# A helical minibinder for a flavin reductase-like protein

The starting design was a 79-residue helical minibinder that found no reliable position on its target, a flavin reductase-like domain-containing protein from Actinomycetes.

Target sequence: MQTSSAAGVRHTFAAYPTGLALIAAEVDGRDEAMLANSFTSVSLDPPLVSMAFTHTSTTWPQLRRARELGITILGESHAHLVAQLRLSGPARLAGIVLDRATAQARLLPRAAATLIVRPYRHIPAGDHELVLFEVVDHQRDDDAAPLTYHDRHICALHHEQK

Starting binder sequence: DDDDDEEERKKLFKILKKLLKKLLKKLKKKAKRTGDERIIKLYENSKAFYEWIVKKNIPSSEEILAVFNTVVSELEYLQ

Nothing was tested at the bench; all structures and effects on binding were computed. Each mutant was made from, and compared with, the best design so far, called the reference. Mutations always refer to the binder.

1. F49L/V71F changed positions in helices 2 and 3, neither of which had defined contacts. Our model estimated that the pair diminished binding. The mutant also lacked a reliable position, so no contact could explain the decline.

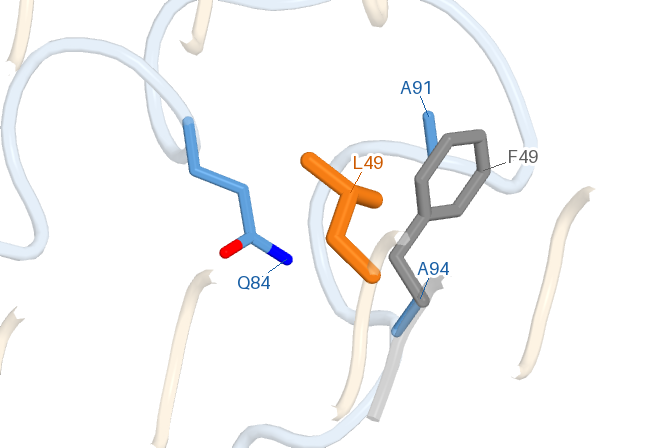
F49L near target Q84, A91 and A94, with the old binder laid onto the new pose; old side chains are gray, new ones orange and target residues blue. Dashes in these pictures mark polar contacts in a single prediction; the discussion ignores those that don't recur across predictions.

2. F49Y added a hydroxyl to the still unplaced ring in helix 2. Once it was introduced, the design became a tighter binder in the prediction. Y49 lay against target P90, A91 and A94, a nonpolar loop patch well suited to an aromatic face, although these contacts did not explain why the hydroxyl mattered. This mutant became the reference.

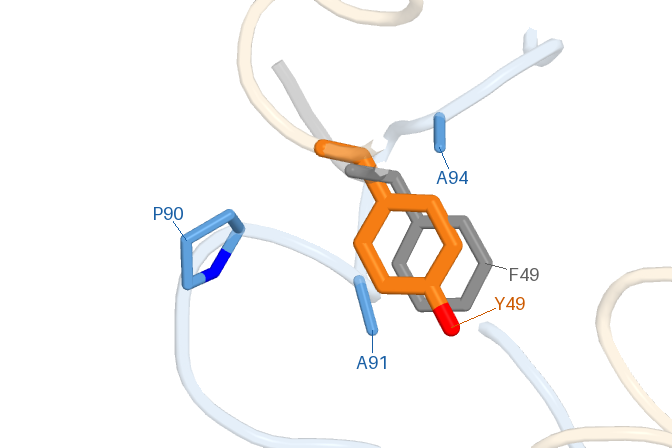
F49Y with target P90, A91 and A94.

3. N45T/Y49K altered a helix 2 asparagine that grazed target D31, L93 and A94, along with the ring on the loop patch. For this binder, the pair was predicted to hinder binding severely. No dependable pose remained. Lysine plausibly suited the nonpolar patch poorly, but the two effects could not be separated.

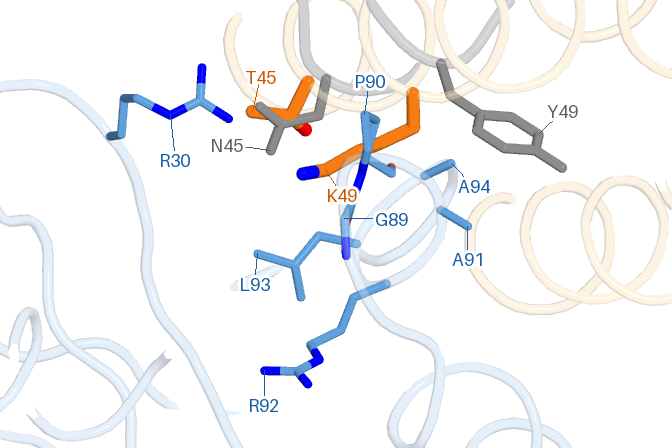
Y49K/N45T laid onto the earlier design's pose, near target R30 and residues G89 to A94.

4. Y49I/Y77E replaced the tyrosines resting on the target's loop patch and, from helix 3, on target R110. Our model estimated that this greatly diminished binding. The binder lost its placement. Isoleucine is nonpolar but lacks a flat face, which may have mattered, as may the missing ring at 77.

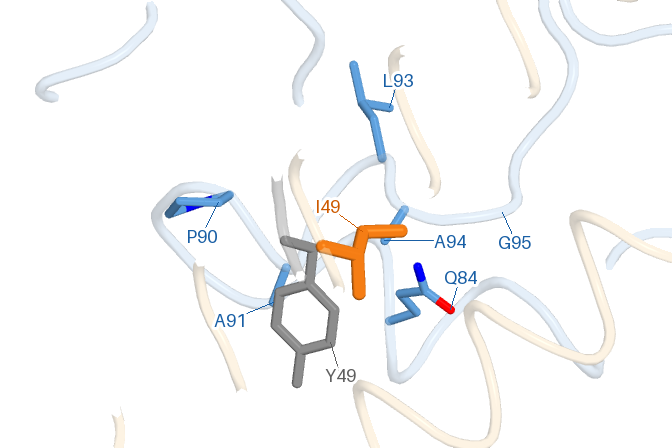
Y49I laid onto the earlier design's pose, near target Q84, P90, A91 and L93 to G95.

5. Y49V/W52R exchanged two helix 2 aromatics that both touched target P90. Once these were introduced, the design became a much weaker binder in the model, with no settled position. A small valine and a charged arginine were probably poor substitutes for rings, which stack well against proline.

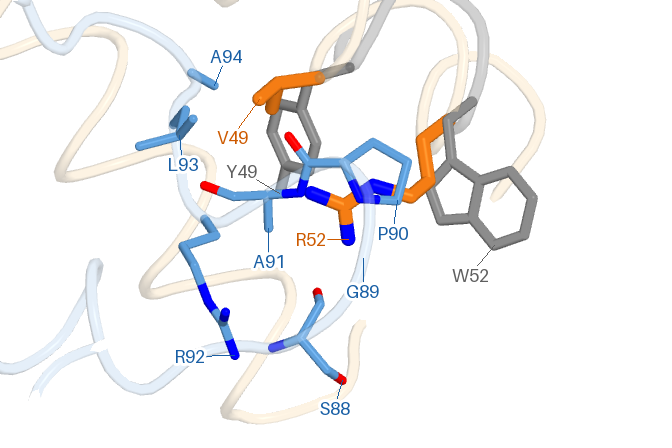
Y49V/W52R laid onto the earlier design's pose, near target S88 to A94.

6. Y49E changed only the residue covering target P90, A91 and A94. For this binder, it was predicted to hinder binding severely. This mutation alone sufficed to unsettle the pose, presumably because a carboxylate could neither cover the nonpolar patch nor find a partner there.

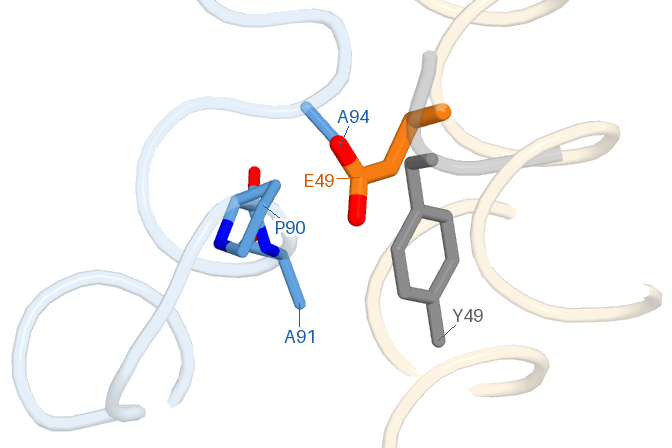
Y49E with target P90, A91 and A94.

7. N45T/S73R changed the asparagine skimming target D31, L93 and A94 and a helix 3 serine touching target H80. Our model estimated that the pair boosted binding. T45 packed against target A94 and hydrogen-bonded to the G95 backbone, while R73 kept the H80 contact. The closer fit at 45 may have helped, though neither mutation was tested alone. Both entered the reference.

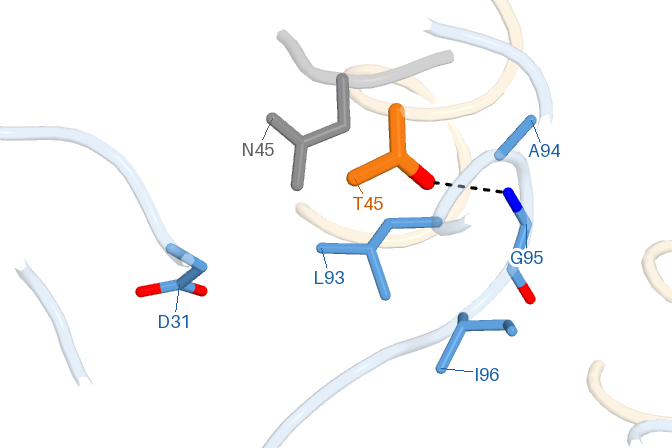
N45T with target D31 and L93 to I96.

8. K41Q/A48E/Y49F involved three helix 2 residues: K41 lay on target V97, A48 had no lasting contact, and Y49 covered the loop patch. Once these were introduced, the design became a tighter binder in the prediction. The pose shifted, with Q41 adding a hydrogen bond to the target's L98 backbone and E48 forming a salt bridge to R30 while touching P90. F49 covered the same patch, so the hydroxyl was dispensable here. The new polar contacts plausibly outweighed the lost T45 hydrogen bond, and all three mutations were carried forward.

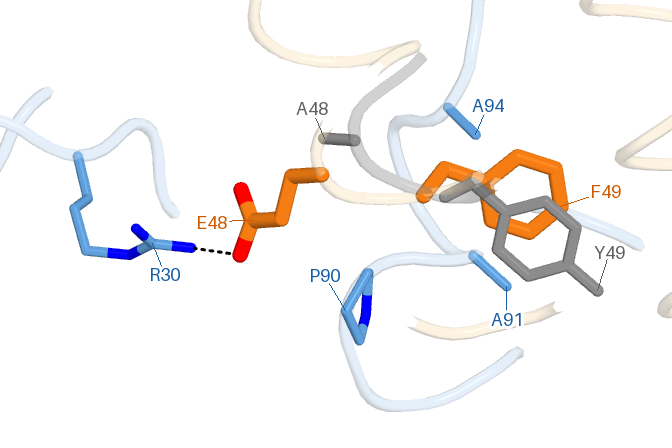
Y49F/A48E with target R30, P90, A91 and A94.

9. K26F/Q41R/L65I changed a helix 1 lysine with no steady target contact, the glutamine on target V97 and L98, and a helix 3 leucine brushing target H80 and A83. For this binder, the combination was predicted to hinder binding. R41 kept the glutamine's contacts but approached target R100, while neither F26 nor I65 engaged the target. Repulsion between the arginines may have contributed, as may a shift that took binder E48 off target P90.

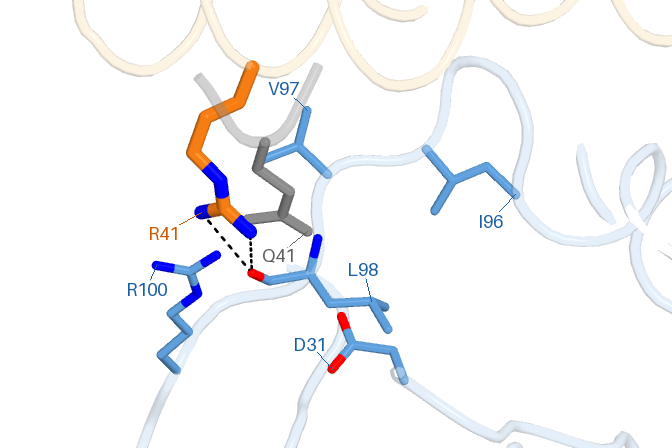
Q41R with target D31, I96, V97, L98 and R100.

10. W52Y shrank the ring that now rested on target P90 and A91. Our model estimated that it diminished binding. Y52 reached only P90, and the binder moved, losing contacts from helix 3 to target Q84 and L87. In this background, the larger ring apparently helped hold the pose.

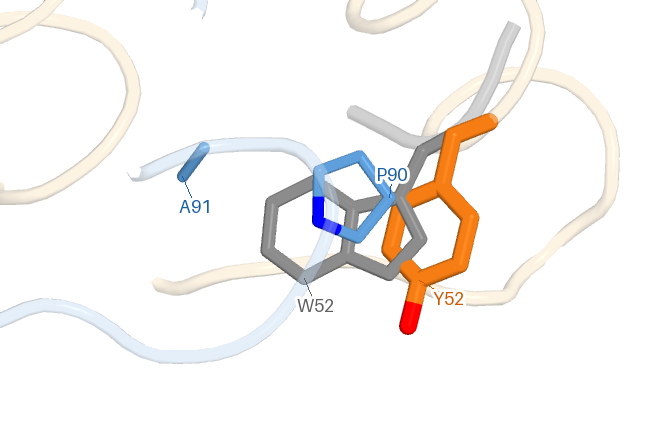
W52Y with target P90 and A91.

11. E48L/W52L replaced the salt-bridge partner of target R30 and the ring on P90 and A91. Once these were introduced, the design became a much weaker binder in the model and could not be placed reliably. Leucine offered neither a charge nor an aromatic face, and either loss could have been responsible.

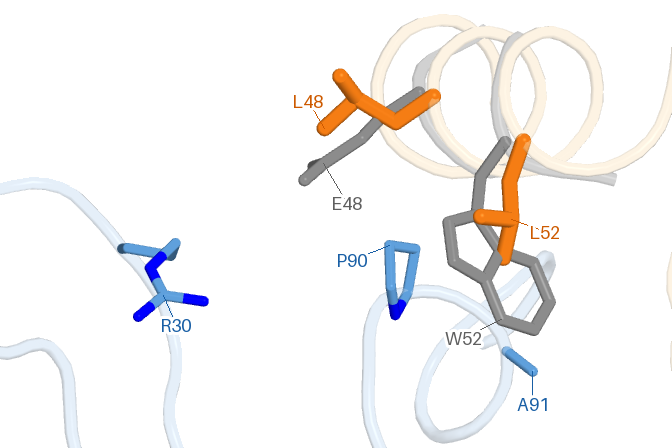
W52L/E48L with target R30, P90 and A91.

12. L42A/W52Y/F68I reduced a helix 2 leucine on target G95 and V97, the tryptophan on P90 and A91, and a helix 3 phenylalanine without lasting target contact. For this binder, the combination was predicted to help binding. A42 touched V97, Y52 touched P90, and I68 stayed out of the interface. As the pose shifted, binder R38 gained target L98 and R100 and binder I39 gained V97, although Q41 lost its hydrogen bond. Since W52Y alone had been unfavorable in the model, the benefit probably depended on the other mutations, perhaps through alanine letting the helix settle differently. All three joined the reference.

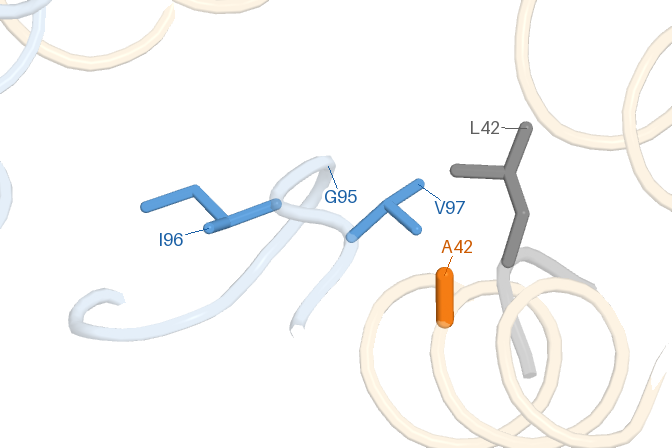
L42A with target G95, I96 and V97.

13. T70N changed a helix 3 threonine that packed against target L81, Q84 and I96 and hydrogen-bonded to Q84 and the H80 backbone. Our model estimated that it diminished binding. N70 kept L81 and the Q84 bond but left I96 and traded the H80 backbone for that of G95. Binder E74 and Y77 also lost their hold on target R110. Threonine's compact pairing of hydroxyl and methyl seemed to fit this partly polar site better.

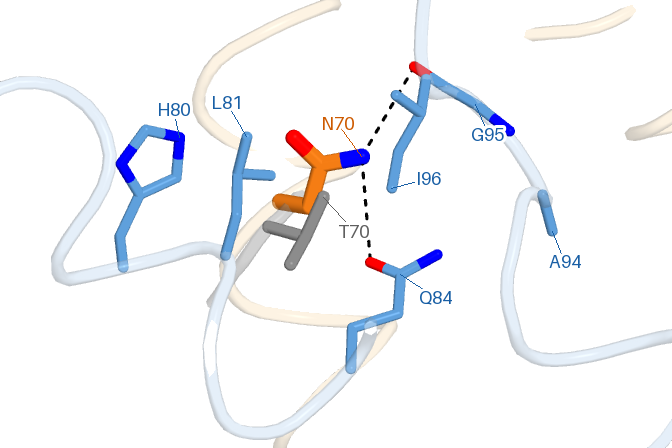
T70N with target H80, L81, Q84, A94, G95 and I96.

14. E63A/T70N combined the same threonine substitution with trimming of a helix 3 glutamate that lay on target L87. Once both were introduced, the design became a much weaker binder in the prediction. A63 only grazed L87 and A91, N70 missed L81 and I96, and binder R38 lost its salt bridge to target D99. The steeper decline than with T70N alone suggested that the longer side chain at 63 supplied useful packing.

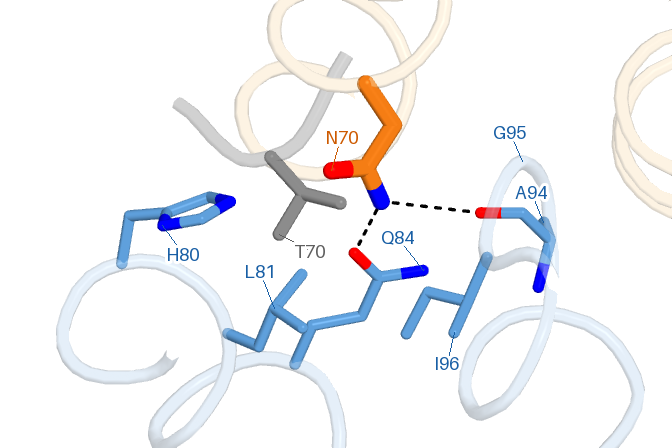
T70N, in the E63A/T70N mutant, with target H80, L81, Q84, A94, G95 and I96.

15. A66L/T70N/Y77E altered three helix 3 residues: the alanine on target A83 and Q84, the threonine beside it, and the tyrosine on target R110. For this binder, the combination was predicted to hinder binding severely. L66 touched A83 and L87, N70 retained only Q84, and E77 scarcely reached R110 despite its opposite charge. Binder E74 lost its bonds to H80 and R110. Crowding at 66 or the missing ring at 77 may have compounded the cost of T70N.

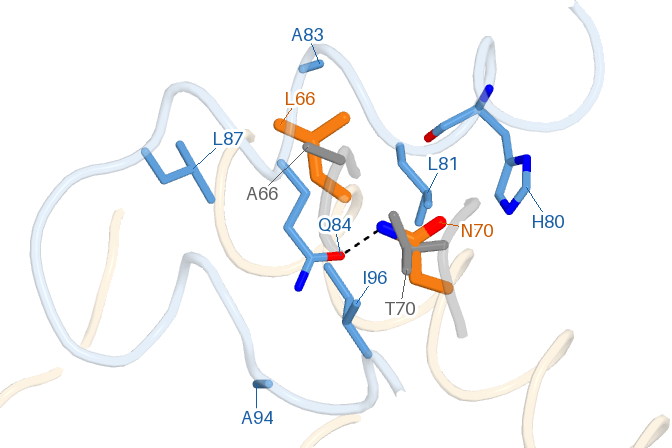
T70N/A66L with target H80, L81, A83, Q84, L87, A94 and I96.

16. E37I/F49M/R73E replaced the helix 2 glutamate on target R100, the ring on the loop patch and the arginine on target H80. Our model estimated that this greatly diminished binding. No trustworthy pose was found. The result fitted a need for a ring at 49, though the two charge changes could also have contributed.

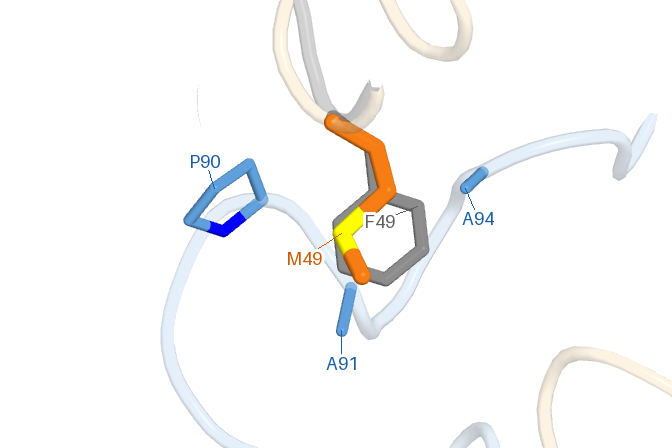
F49M with target P90, A91 and A94.

17. D1L/K26Y changed the N-terminal residue and a helix 1 lysine, neither in steady contact with the target. Once these were introduced, the design became a tighter binder in the prediction. Both new residues stayed clear of the interface, though binder L78 gained contact with target V97. The contacts offered no direct explanation for the gain. This mutant became the reference.

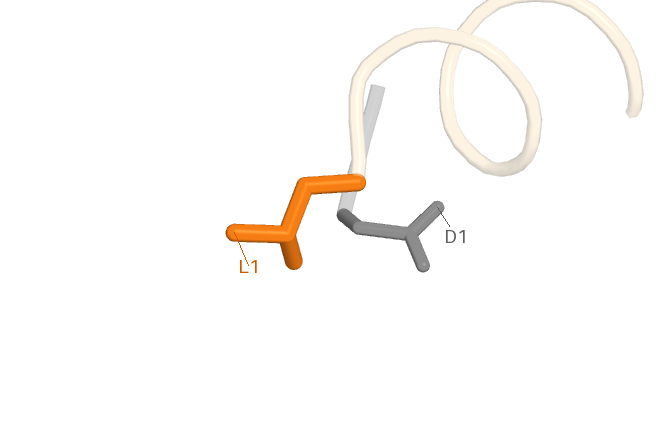
D1L, with no target residue close enough to be drawn.

18. E37D shortened the acidic side chain lying against target R100. For this binder, it was predicted to be roughly binding-neutral. D37 kept the contact, suggesting that either length would serve, and the reference retained E37.

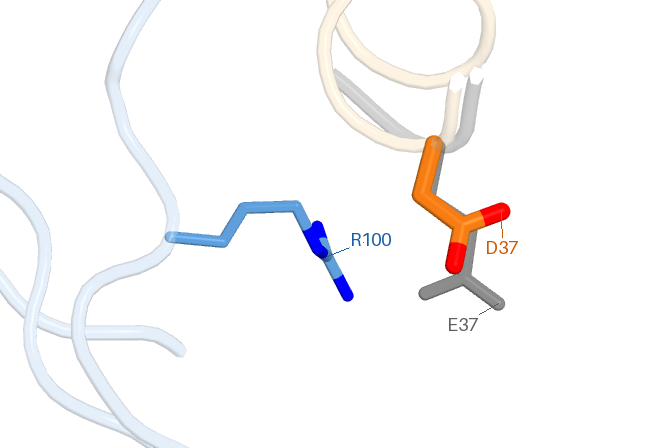
E37D with target R100.

The best design overall was mutant 17, predicted to bind far better than the start and with a confidently modelled interface. It carried D1L/K26Y/K41Q/L42A/N45T/A48E/W52Y/F68I/S73R, position 49 having returned to phenylalanine.

Final binder sequence: LDDDDEEERKKLFKILKKLLKKLLKYLKKKAKRTGDERIIQAYETSKEFYEYIVKKNIPSSEEILAVINTVVRELEYLQ

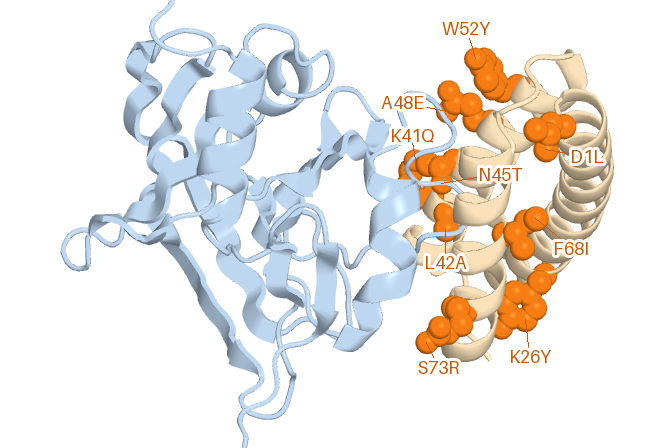
The final complex, with the target pale blue, the binder pale orange and side chains that differ from the start as orange spheres.

## What the target wants from a binder

The predictions favored two helices spanning the target's H80–Q84 helix and the loop from L87 to R100. Helix 2 needed an aromatic ring at 49 over target P90, A91 and A94; every mutant with another kind of residue there lacked a reliable pose. A second ring at 52 covered P90, with tryptophan or tyrosine preferred according to background. Binder E48 and R38 paired with target R30 and D99, binder I39 and A42 met V97, and binder S46 bonded to the G95 backbone. Either acid served at 37.

In helix 3, the predictions favored threonine at 70, which both packed and hydrogen-bonded at the target helix. Around it, binder E63 lay on target L87, A66 on A83 and Q84, R73 on H80, and E74 and Y77 on R110.

The single mutations argued against an acid at 49 and asparagine at 70. Less certainly, because they came in combinations, the predictions also disfavored arginine at 41 beside target R100, alanine at 63, added bulk at 66, and loss of the rings at 52 or 77.